Side-chain swaps in a minibinder against a Nitrospirota protein

The target is a type I restriction enzyme R protein N-terminal domain-containing protein from Nitrospirota, possibly a single domain of it: MKYKLPDGFENKEEAMEALIKKEIDAAESELSAVRRDIEKFLLEKKGYAATEIEKDREFEVLIGNERCKSGTDIIISIDGKRLILIKCSVGALVSRERQSVACARVLDSYQIPFAVVTDAVDAIVLDTLTGKVMSEGMESIPSRNELTELISTIELKTLSPERAEKEKRILLAFDSIKCTINYGE

The starting binder has 69 residues: MNIDDSDYGDSPDIDFLHYVLQRVVIRLHEEYGFSAEELDRLLRKIVGNEELLRMMREFLRENFGDPSQ

The predicted pose of the binder on its target:
Amino acid sequence: MKYKLPDGFENKEEAMEALIKKEIDAAESELSAVRRDIEKFLLEKKGYAATEIEKDREFEVLIGNERCKSGTDIIISIDGKRLILIKCSVGALVSRERQSVACARVLDSYQIPFAVVTDAVDAIVLDTLTGKVMSEGMESIPSRNELTELISTIELKTLSPERAEKEKRILLAFDSIKCTINYGE
Amino acid sequence: MNIDDSDYGDSPDIDFLHYVLQRVVIRLHEEYGFSAEELDRLLRKIVGNEELLRMMREFLRENFGDPSQ
Repeated sequence: MKYKLPDGFENKEEAMEALIKKEIDAAESELSAVRRDIEKFLLEKKGYAATEIEKDREFEVLIGNERCKSGTDIIISIDGKRLILIKCSVGALVSRERQSVACARVLDSYQIPFAVVTDAVDAIVLDTLTGKVMSEGMESIPSRNELTELISTIELKTLSPERAEKEKRILLAFDSIKCTINYGE
Repeated sequence: MNIDDSDYGDSPDIDFLHYVLQRVVIRLHEEYGFSAEELDRLLRKIVGNEELLRMMREFLRENFGDPSQ
């Protein structure tokens, strides 16, 4: 059976806007569930303590005259050092790879060495320094024991101001709607 | 009452909205019979971000086609 909305651009536009709002709410719910599932996985399967998991970190990015907010879903720290940045997704994981690397490069005073994109079913683990995929799958997310062994060999490297500026521009290209929404509300 | 604002801070970026809009246009096309042309016109009215609009127009072409498909 096929139903057509009443004639009139306002009715069709209103229907689209209402469906957008509903689908944003549904996607946010899905994303919240992904975040909870990842936190549970890290605590129960990867050996991290709750005090080693930072959630919903927001930060400000300044580029030119613009002030924008960015953020990440989860950060894992060992002995006070942020070592893994995790971006949760409801869409294709590959589309968030570059954003996640850029975020890991500029969030702290040094490059966070691992970036992860995940939907709680699959995961992509990236080397932040090279920007390359290291491994895939939920099992490839470093455990606490693995990360602790790696700490002694990890060099925490800082970007030059010029490279940091480039990474900020890349990050904000993904967040440009958020900046617009913050001013247009 | 607003939608759950406590979870909103990290969601709205181009990739998130691209995912949302894909689901919206699929439903409007399949359930309500909107043509690709109508969806393109509506997206141009509603989407202000040029990159997101470009991505959605490409999605429409690839998945719903025009009359020549």

The binder's first two helices lie along a target helix where hydrophobic Met16, Leu19, Ile20 and Ile24 sit among charged residues. A neighboring target patch includes Arg96, Phe174 and Ile177. Every structure here is predicted, and every binding outcome is inferred from those predictions, not measured. Each mutant is compared with the parent sequence, the best design up to that point.

The first mutant carries Asp10Met and Glu38Gln, and its predicted binding is far weaker. Loop position 10, previously without a steady partner, only grazes target Asp56, Arg57 and Glu58. In helix 2, Gln38 gives up the salt bridge to target Lys12 and rests against target Phe9. The binder shifts, and its Leu42 and Leu43 lose contacts.

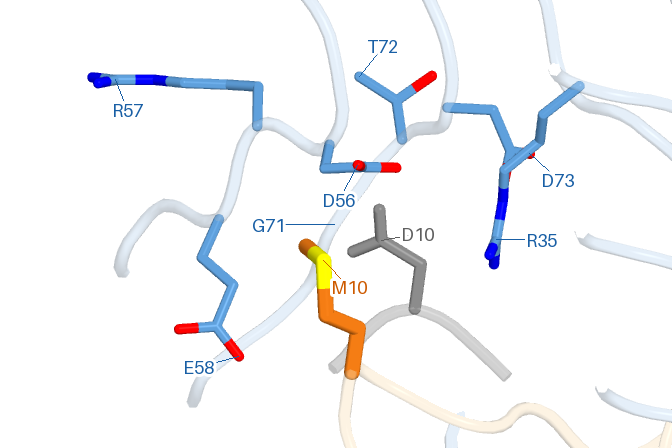
Asp10Met near target Asp56, Arg57 and Glu58, with the old side chain gray, the new one orange and target residues blue. Dashes in these pictures mark polar contacts in a single prediction; some don't hold up in repeat predictions, and the text doesn't count them.

Asp13His with Val20Glu is strongly disfavored by the calculation. No reliable pose emerges. In the parent sequence, loop residue Asp13 pairs with target Arg96, and Val20 in helix 1 lies against target Glu23 and Ile24. Losing a salt bridge and placing two acids together could both hurt.

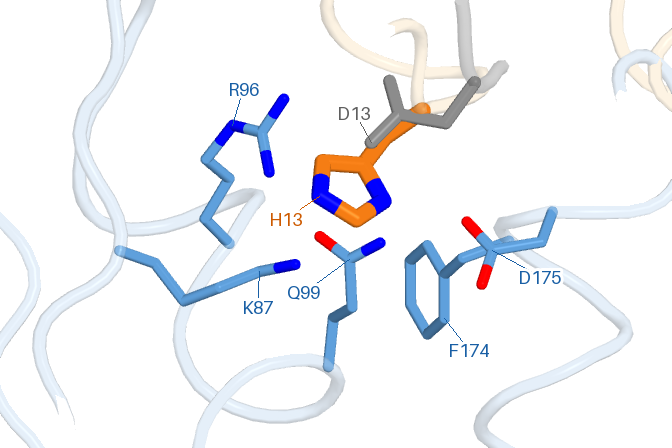
Asp13His near target Arg96 and Asp175, overlaid on the parent's pose.

With Asp13Lys and Leu52Lys, predicted binding is much weaker, and the binder cannot be placed confidently. Lys13 might repel target Arg96, which the aspartate attracted. Leu52 in helix 3 has no steady target contact, so any effect there may be indirect.

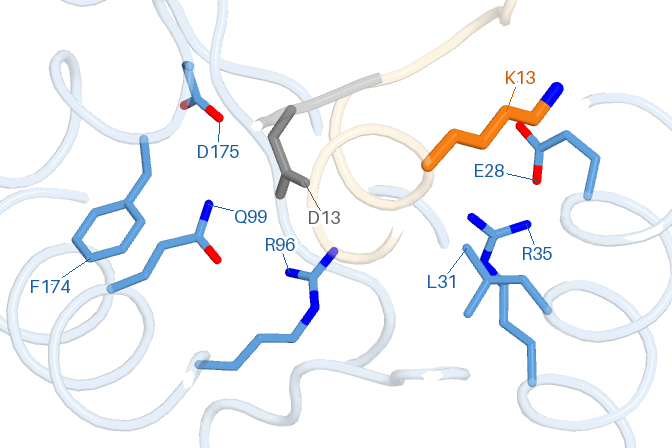
Asp13Lys near target Arg35, Arg96 and Asp175, overlaid on the parent's pose.

Tyr19Trp plus Leu42Arg is heavily disfavored, leaving the pose uncertain. The parent's Tyr19 touches target Ala27, Val90 and Gly91 and hydrogen-bonds to target Glu30, while Leu42 meets target Lys12, Glu13 and Met16. Tryptophan lacks the hydroxyl, and arginine brings charge into a packed spot, so either could be responsible.

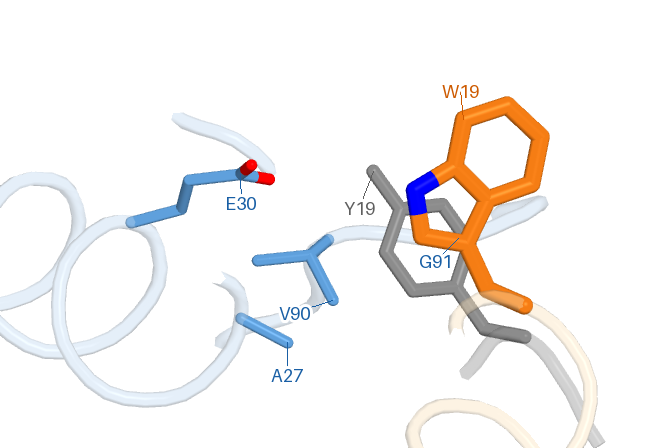
Tyr19Trp near target Ala27, Glu30, Val90 and Gly91, overlaid on the parent's pose.

Leu28Val and Glu38Tyr give far weaker predicted binding. Shortening residue 28 in helix 1 keeps its contact with target Met16 but loses target Leu19. Tyr38 still touches target Lys12, without the salt bridge. As the pose shifts, binder Leu39 replaces Leu43 against target Met16. Less packing and less charge pairing may both contribute.

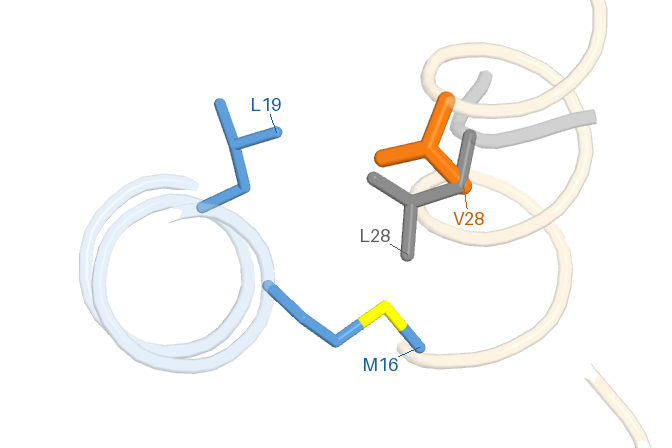
Leu28Val beside target Met16 and Leu19.

The mutant combining Val24Asp and Phe34Tyr is sharply disfavored and has no dependable pose. Binder Val24 normally nestles among target Met16, Leu19, Ile20 and Glu23, where burying a carboxylate is probably costly. The effect at loop position 34, previously against target Lys12, cannot be separated out.

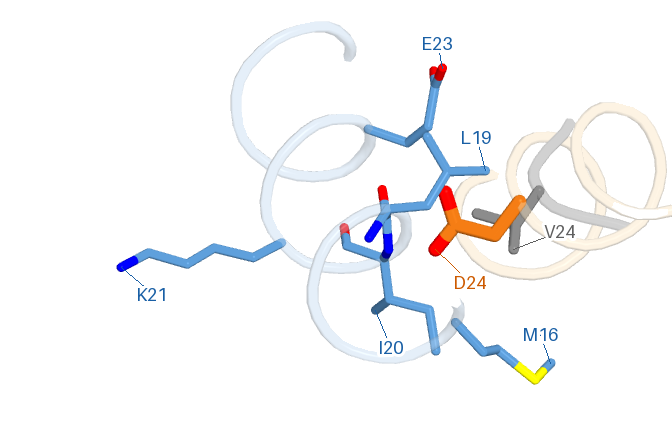
Val24Asp among target Met16, Leu19, Ile20 and Glu23, overlaid on the parent's pose.

For Val20Leu with Arg27Ile, predicted binding is much weaker, and the binder's placement is unresolved. Leucine may be too large for the space beside target Glu23 and Ile24. Isoleucine cannot reproduce the salt bridge from binder Arg27 to target Glu23.

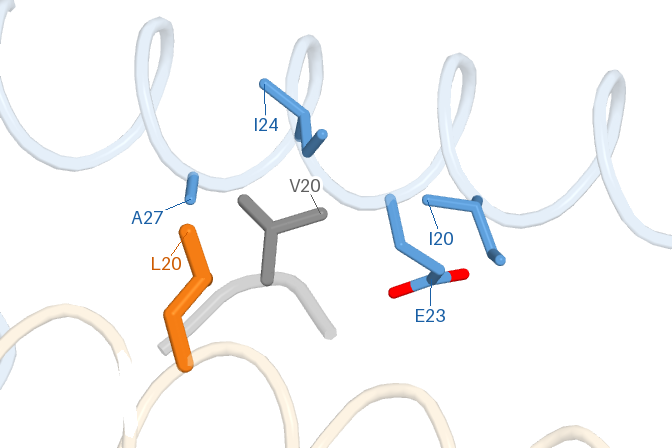
Val20Leu near target Ile20, Glu23, Ile24 and Ala27.

Pairing Leu28Val with Lys45Tyr leaves predicted binding about the same. In a shifted pose, Val28 only brushes target Leu19, but binder Leu39 reaches target Met16, and Tyr45 settles against target Glu13, which the lysine hardly touched. Valine is thus tolerable here, suggesting either that Glu38Tyr drove the earlier loss or that Tyr45 compensates. The parent sequence stays.

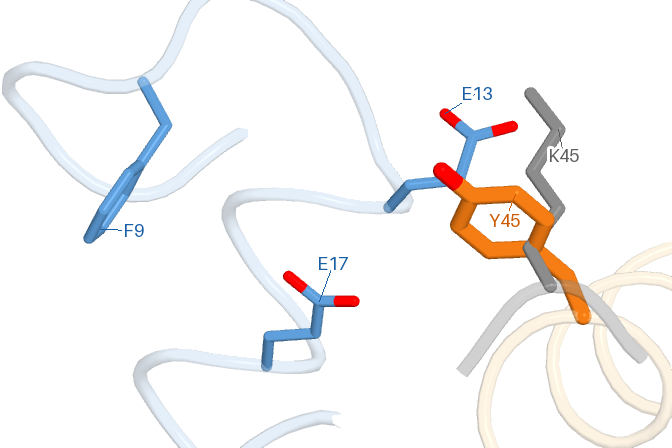
Lys45Tyr near target Phe9, Glu13 and Glu17.

Leu17Ile with Leu28Met is neither favored nor disfavored. Met28 preserves the contacts with target Met16 and Leu19, while residue 17 goes from skimming target Ile24 and Ile177 to meeting target Ile181. The binder shifts and gains contacts with target Tyr3 and Lys4, to no net advantage, so the starting design remains the parent sequence.

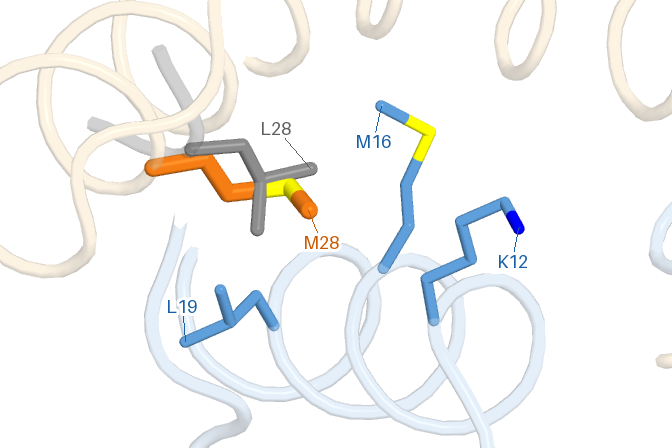
Leu28Met beside target Lys12, Met16 and Leu19.

With Asp4Leu and Leu17Met, predicted binding is stronger. Loop position 4, formerly without a stable contact, now lies against target Ile177. Met17 in helix 1 packs against target Ile24, which leucine scarcely reached. Covering more hydrophobic surface is a plausible reason, though neither swap is tested alone. Both enter the parent sequence.

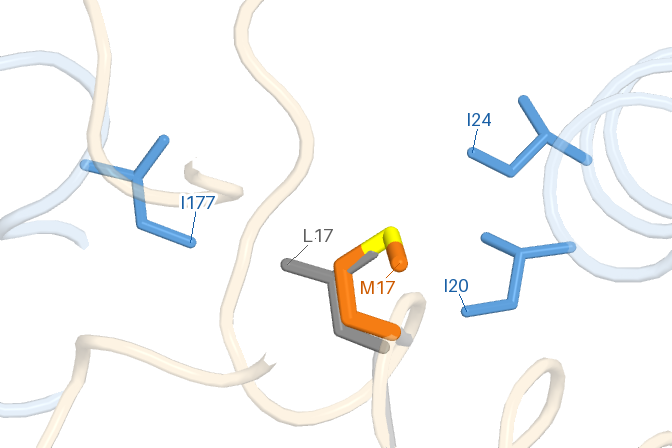
Leu17Met near target Ile20, Ile24 and Ile177.

Leu4Arg plus Asp13Met is disfavored by the calculation. Arg4 retains only a glancing contact with target Ile177. Met13 trades the salt bridge to target Arg96 for packing against target Phe174 and Asp175, and binder Ile14 loses both its backbone hydrogen bond and its packing with target Phe174. The new contacts apparently do not repay those losses.

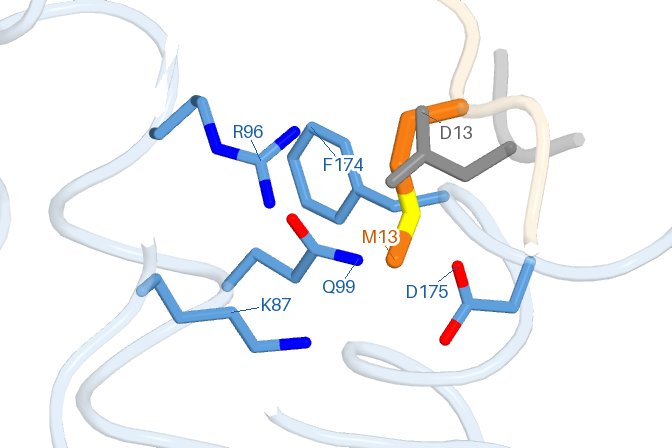
Asp13Met near target Arg96, Phe174 and Asp175.

Asp15Pro and Phe34Trp make predicted binding far stronger. Near the start of helix 1, residue 15 keeps its contact with target Arg96 and exchanges target Ser95 for Phe174. Proline often suits a helix's first turn and may steady it while offering a nonpolar ring. Trp34 touches target Lys12, whereas this parent's Phe34 also touched target Tyr3 and Leu5, so the contacts show no obvious benefit there. Both swaps are carried forward.

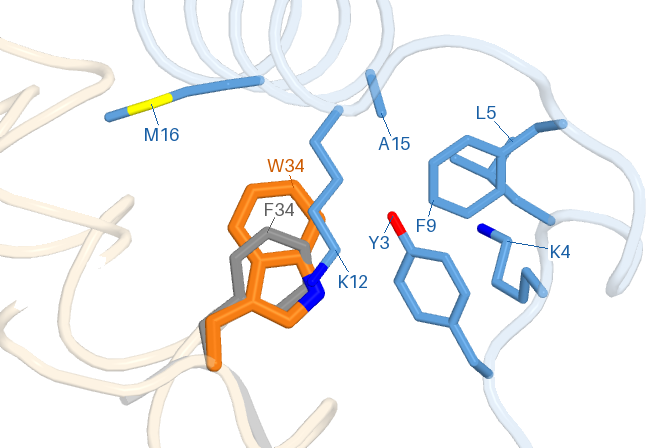
Phe34Trp near target Tyr3, Leu5 and Lys12.

After Ile14Leu and Phe16Arg, predicted binding is essentially unchanged. Leu14 keeps the backbone bond to target Phe174 but loses target Ile177. Arg16 replaces broad aromatic packing with a salt bridge to target Glu28, while approaching the like charges of target Arg35 and Arg96. Binder Arg27 also loses its salt bridge. Gains and losses may cancel, and neither swap is kept.

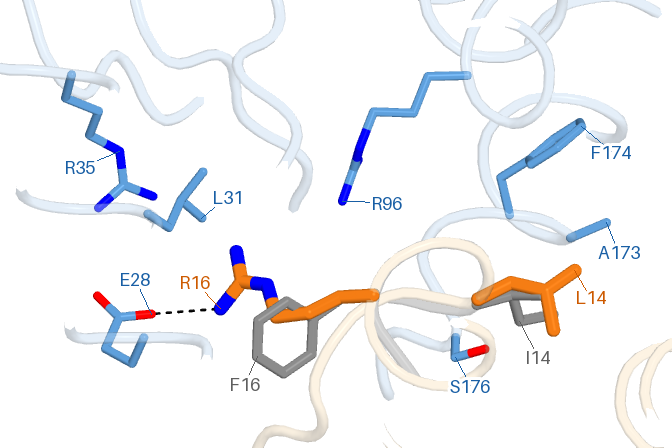
Phe16Arg and Ile14Leu near target Glu28, Arg35, Arg96 and Phe174.

Ile3Met with Glu38Gln comes out level in the calculation and is not adopted. Loop residue 3 leaves target Ile20 and merely grazes target Glu17. Gln38 stays against target Lys12 without a salt bridge, so that charge pair appears dispensable in this parent sequence.

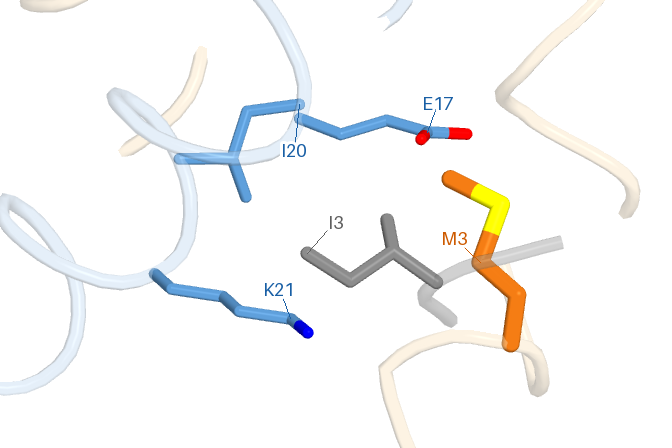
Ile3Met near target Glu17, Ile20 and Lys21.

Asn2Ser and Asp10Ser make little difference to predicted binding. Neither loop position had a steady partner, and Ser10 only skims target Glu58 and Lys178. Binder Tyr32 and Trp34 gain contacts without evident benefit, and the parent sequence is retained.

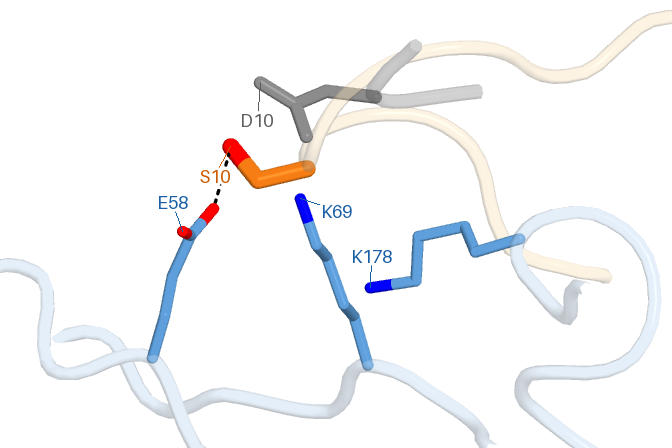
Asp10Ser near target Glu58, Lys69 and Lys178.

The mutant bearing Asp13Tyr and Ile46Leu is strongly disfavored. Tyr13 makes only faint contacts, forfeiting the salt bridge to target Arg96 and a hydrogen bond to target Gln99. Nearby, binder Pro15 loses target Phe174. In helix 2, Leu46 keeps target Met16 and Glu17 but loses Glu13. The broken polar contacts are a likely contributor.

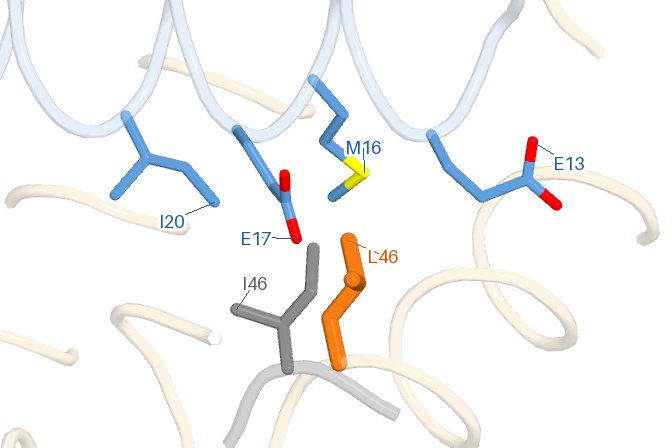
Ile46Leu beside target Glu13, Met16 and Glu17.

With Asp13Val and Lys45Arg, predicted binding is far weaker. Arg45 gains a salt bridge to target Glu13, but Val13 loses the bonds to target Arg96 and Gln99. The pose shifts, and binder Ile14 loses its backbone bond to target Phe174. One salt bridge seems a poor substitute for the other.

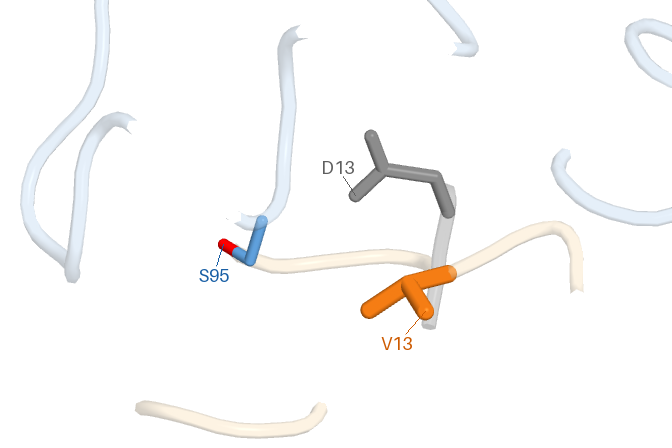
Asp13Val near target Ser95, with the parent binder overlaid on the mutant's pose.

Pro15Ala with Val24Ile is disfavored by the calculation. Ala15 keeps target Arg96 but no longer reaches target Phe174. Ile24, despite its larger size, loses target Met16, and binder Arg27 comes away from target Leu19. Removing the proline ring or altering the central fit could each explain the decline.

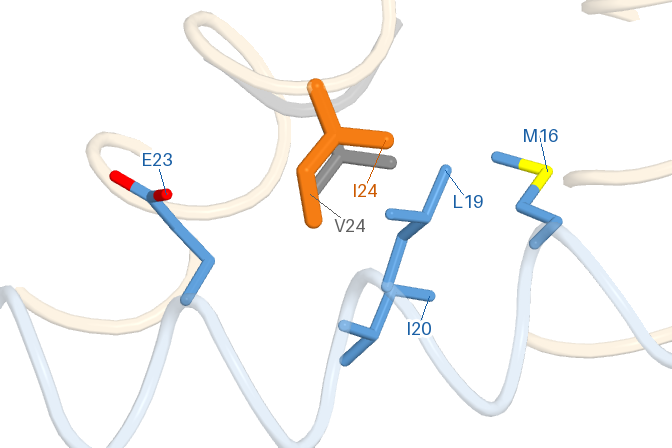
Val24Ile among target Met16, Leu19, Ile20 and Glu23.

The best design overall carries Asp4Leu, Asp15Pro, Leu17Met and Phe34Trp. It has a confidently modelled interface and far stronger predicted binding than the starting binder.

Its sequence is: MNILDSDYGDSPDIPFMHYVLQRVVIRLHEEYGWSAEELDRLLRKIVGNEELLRMMREFLRENFGDPSQ

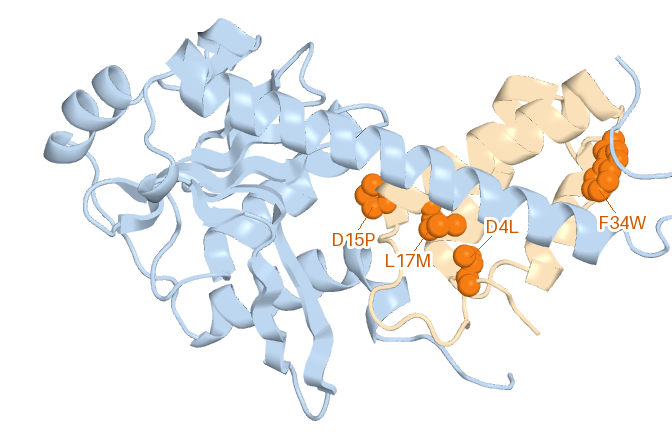
The final complex, with the target pale blue, the binder pale orange and the side chains that differ from the start as orange spheres.

Against this target, the predictions favor a closely fitted hydrophobic face. Binder Met17, Val20, Leu21, Val24 and Leu28 cover the strip from target Met16 to Ile24, supported by binder Leu42, Leu43 and Ile46. Valine is the safest choice at positions 20 and 24, since mutants with acidic or larger residues there are disfavored. Along the edge, binder Tyr19, Arg23 and Arg27 supply polar partners for target Glu23 and Glu30.

At the neighboring patch, the predictions favor binder Asp13 facing target Arg96 and Gln99, with a backbone bond from position 14 to target Phe174. Every mutant replacing Asp13 is disfavored, although each carries a second swap. Pro15 with Trp34, and Leu4 with Met17, are favored as pairs, though Leu4 is not among the final interface contacts. Positions 2, 3, 16 and 28 allow some variation. The calculations argue against putting charge into the central hydrophobic face, enlarging its valines, or giving up Asp13 for contacts elsewhere.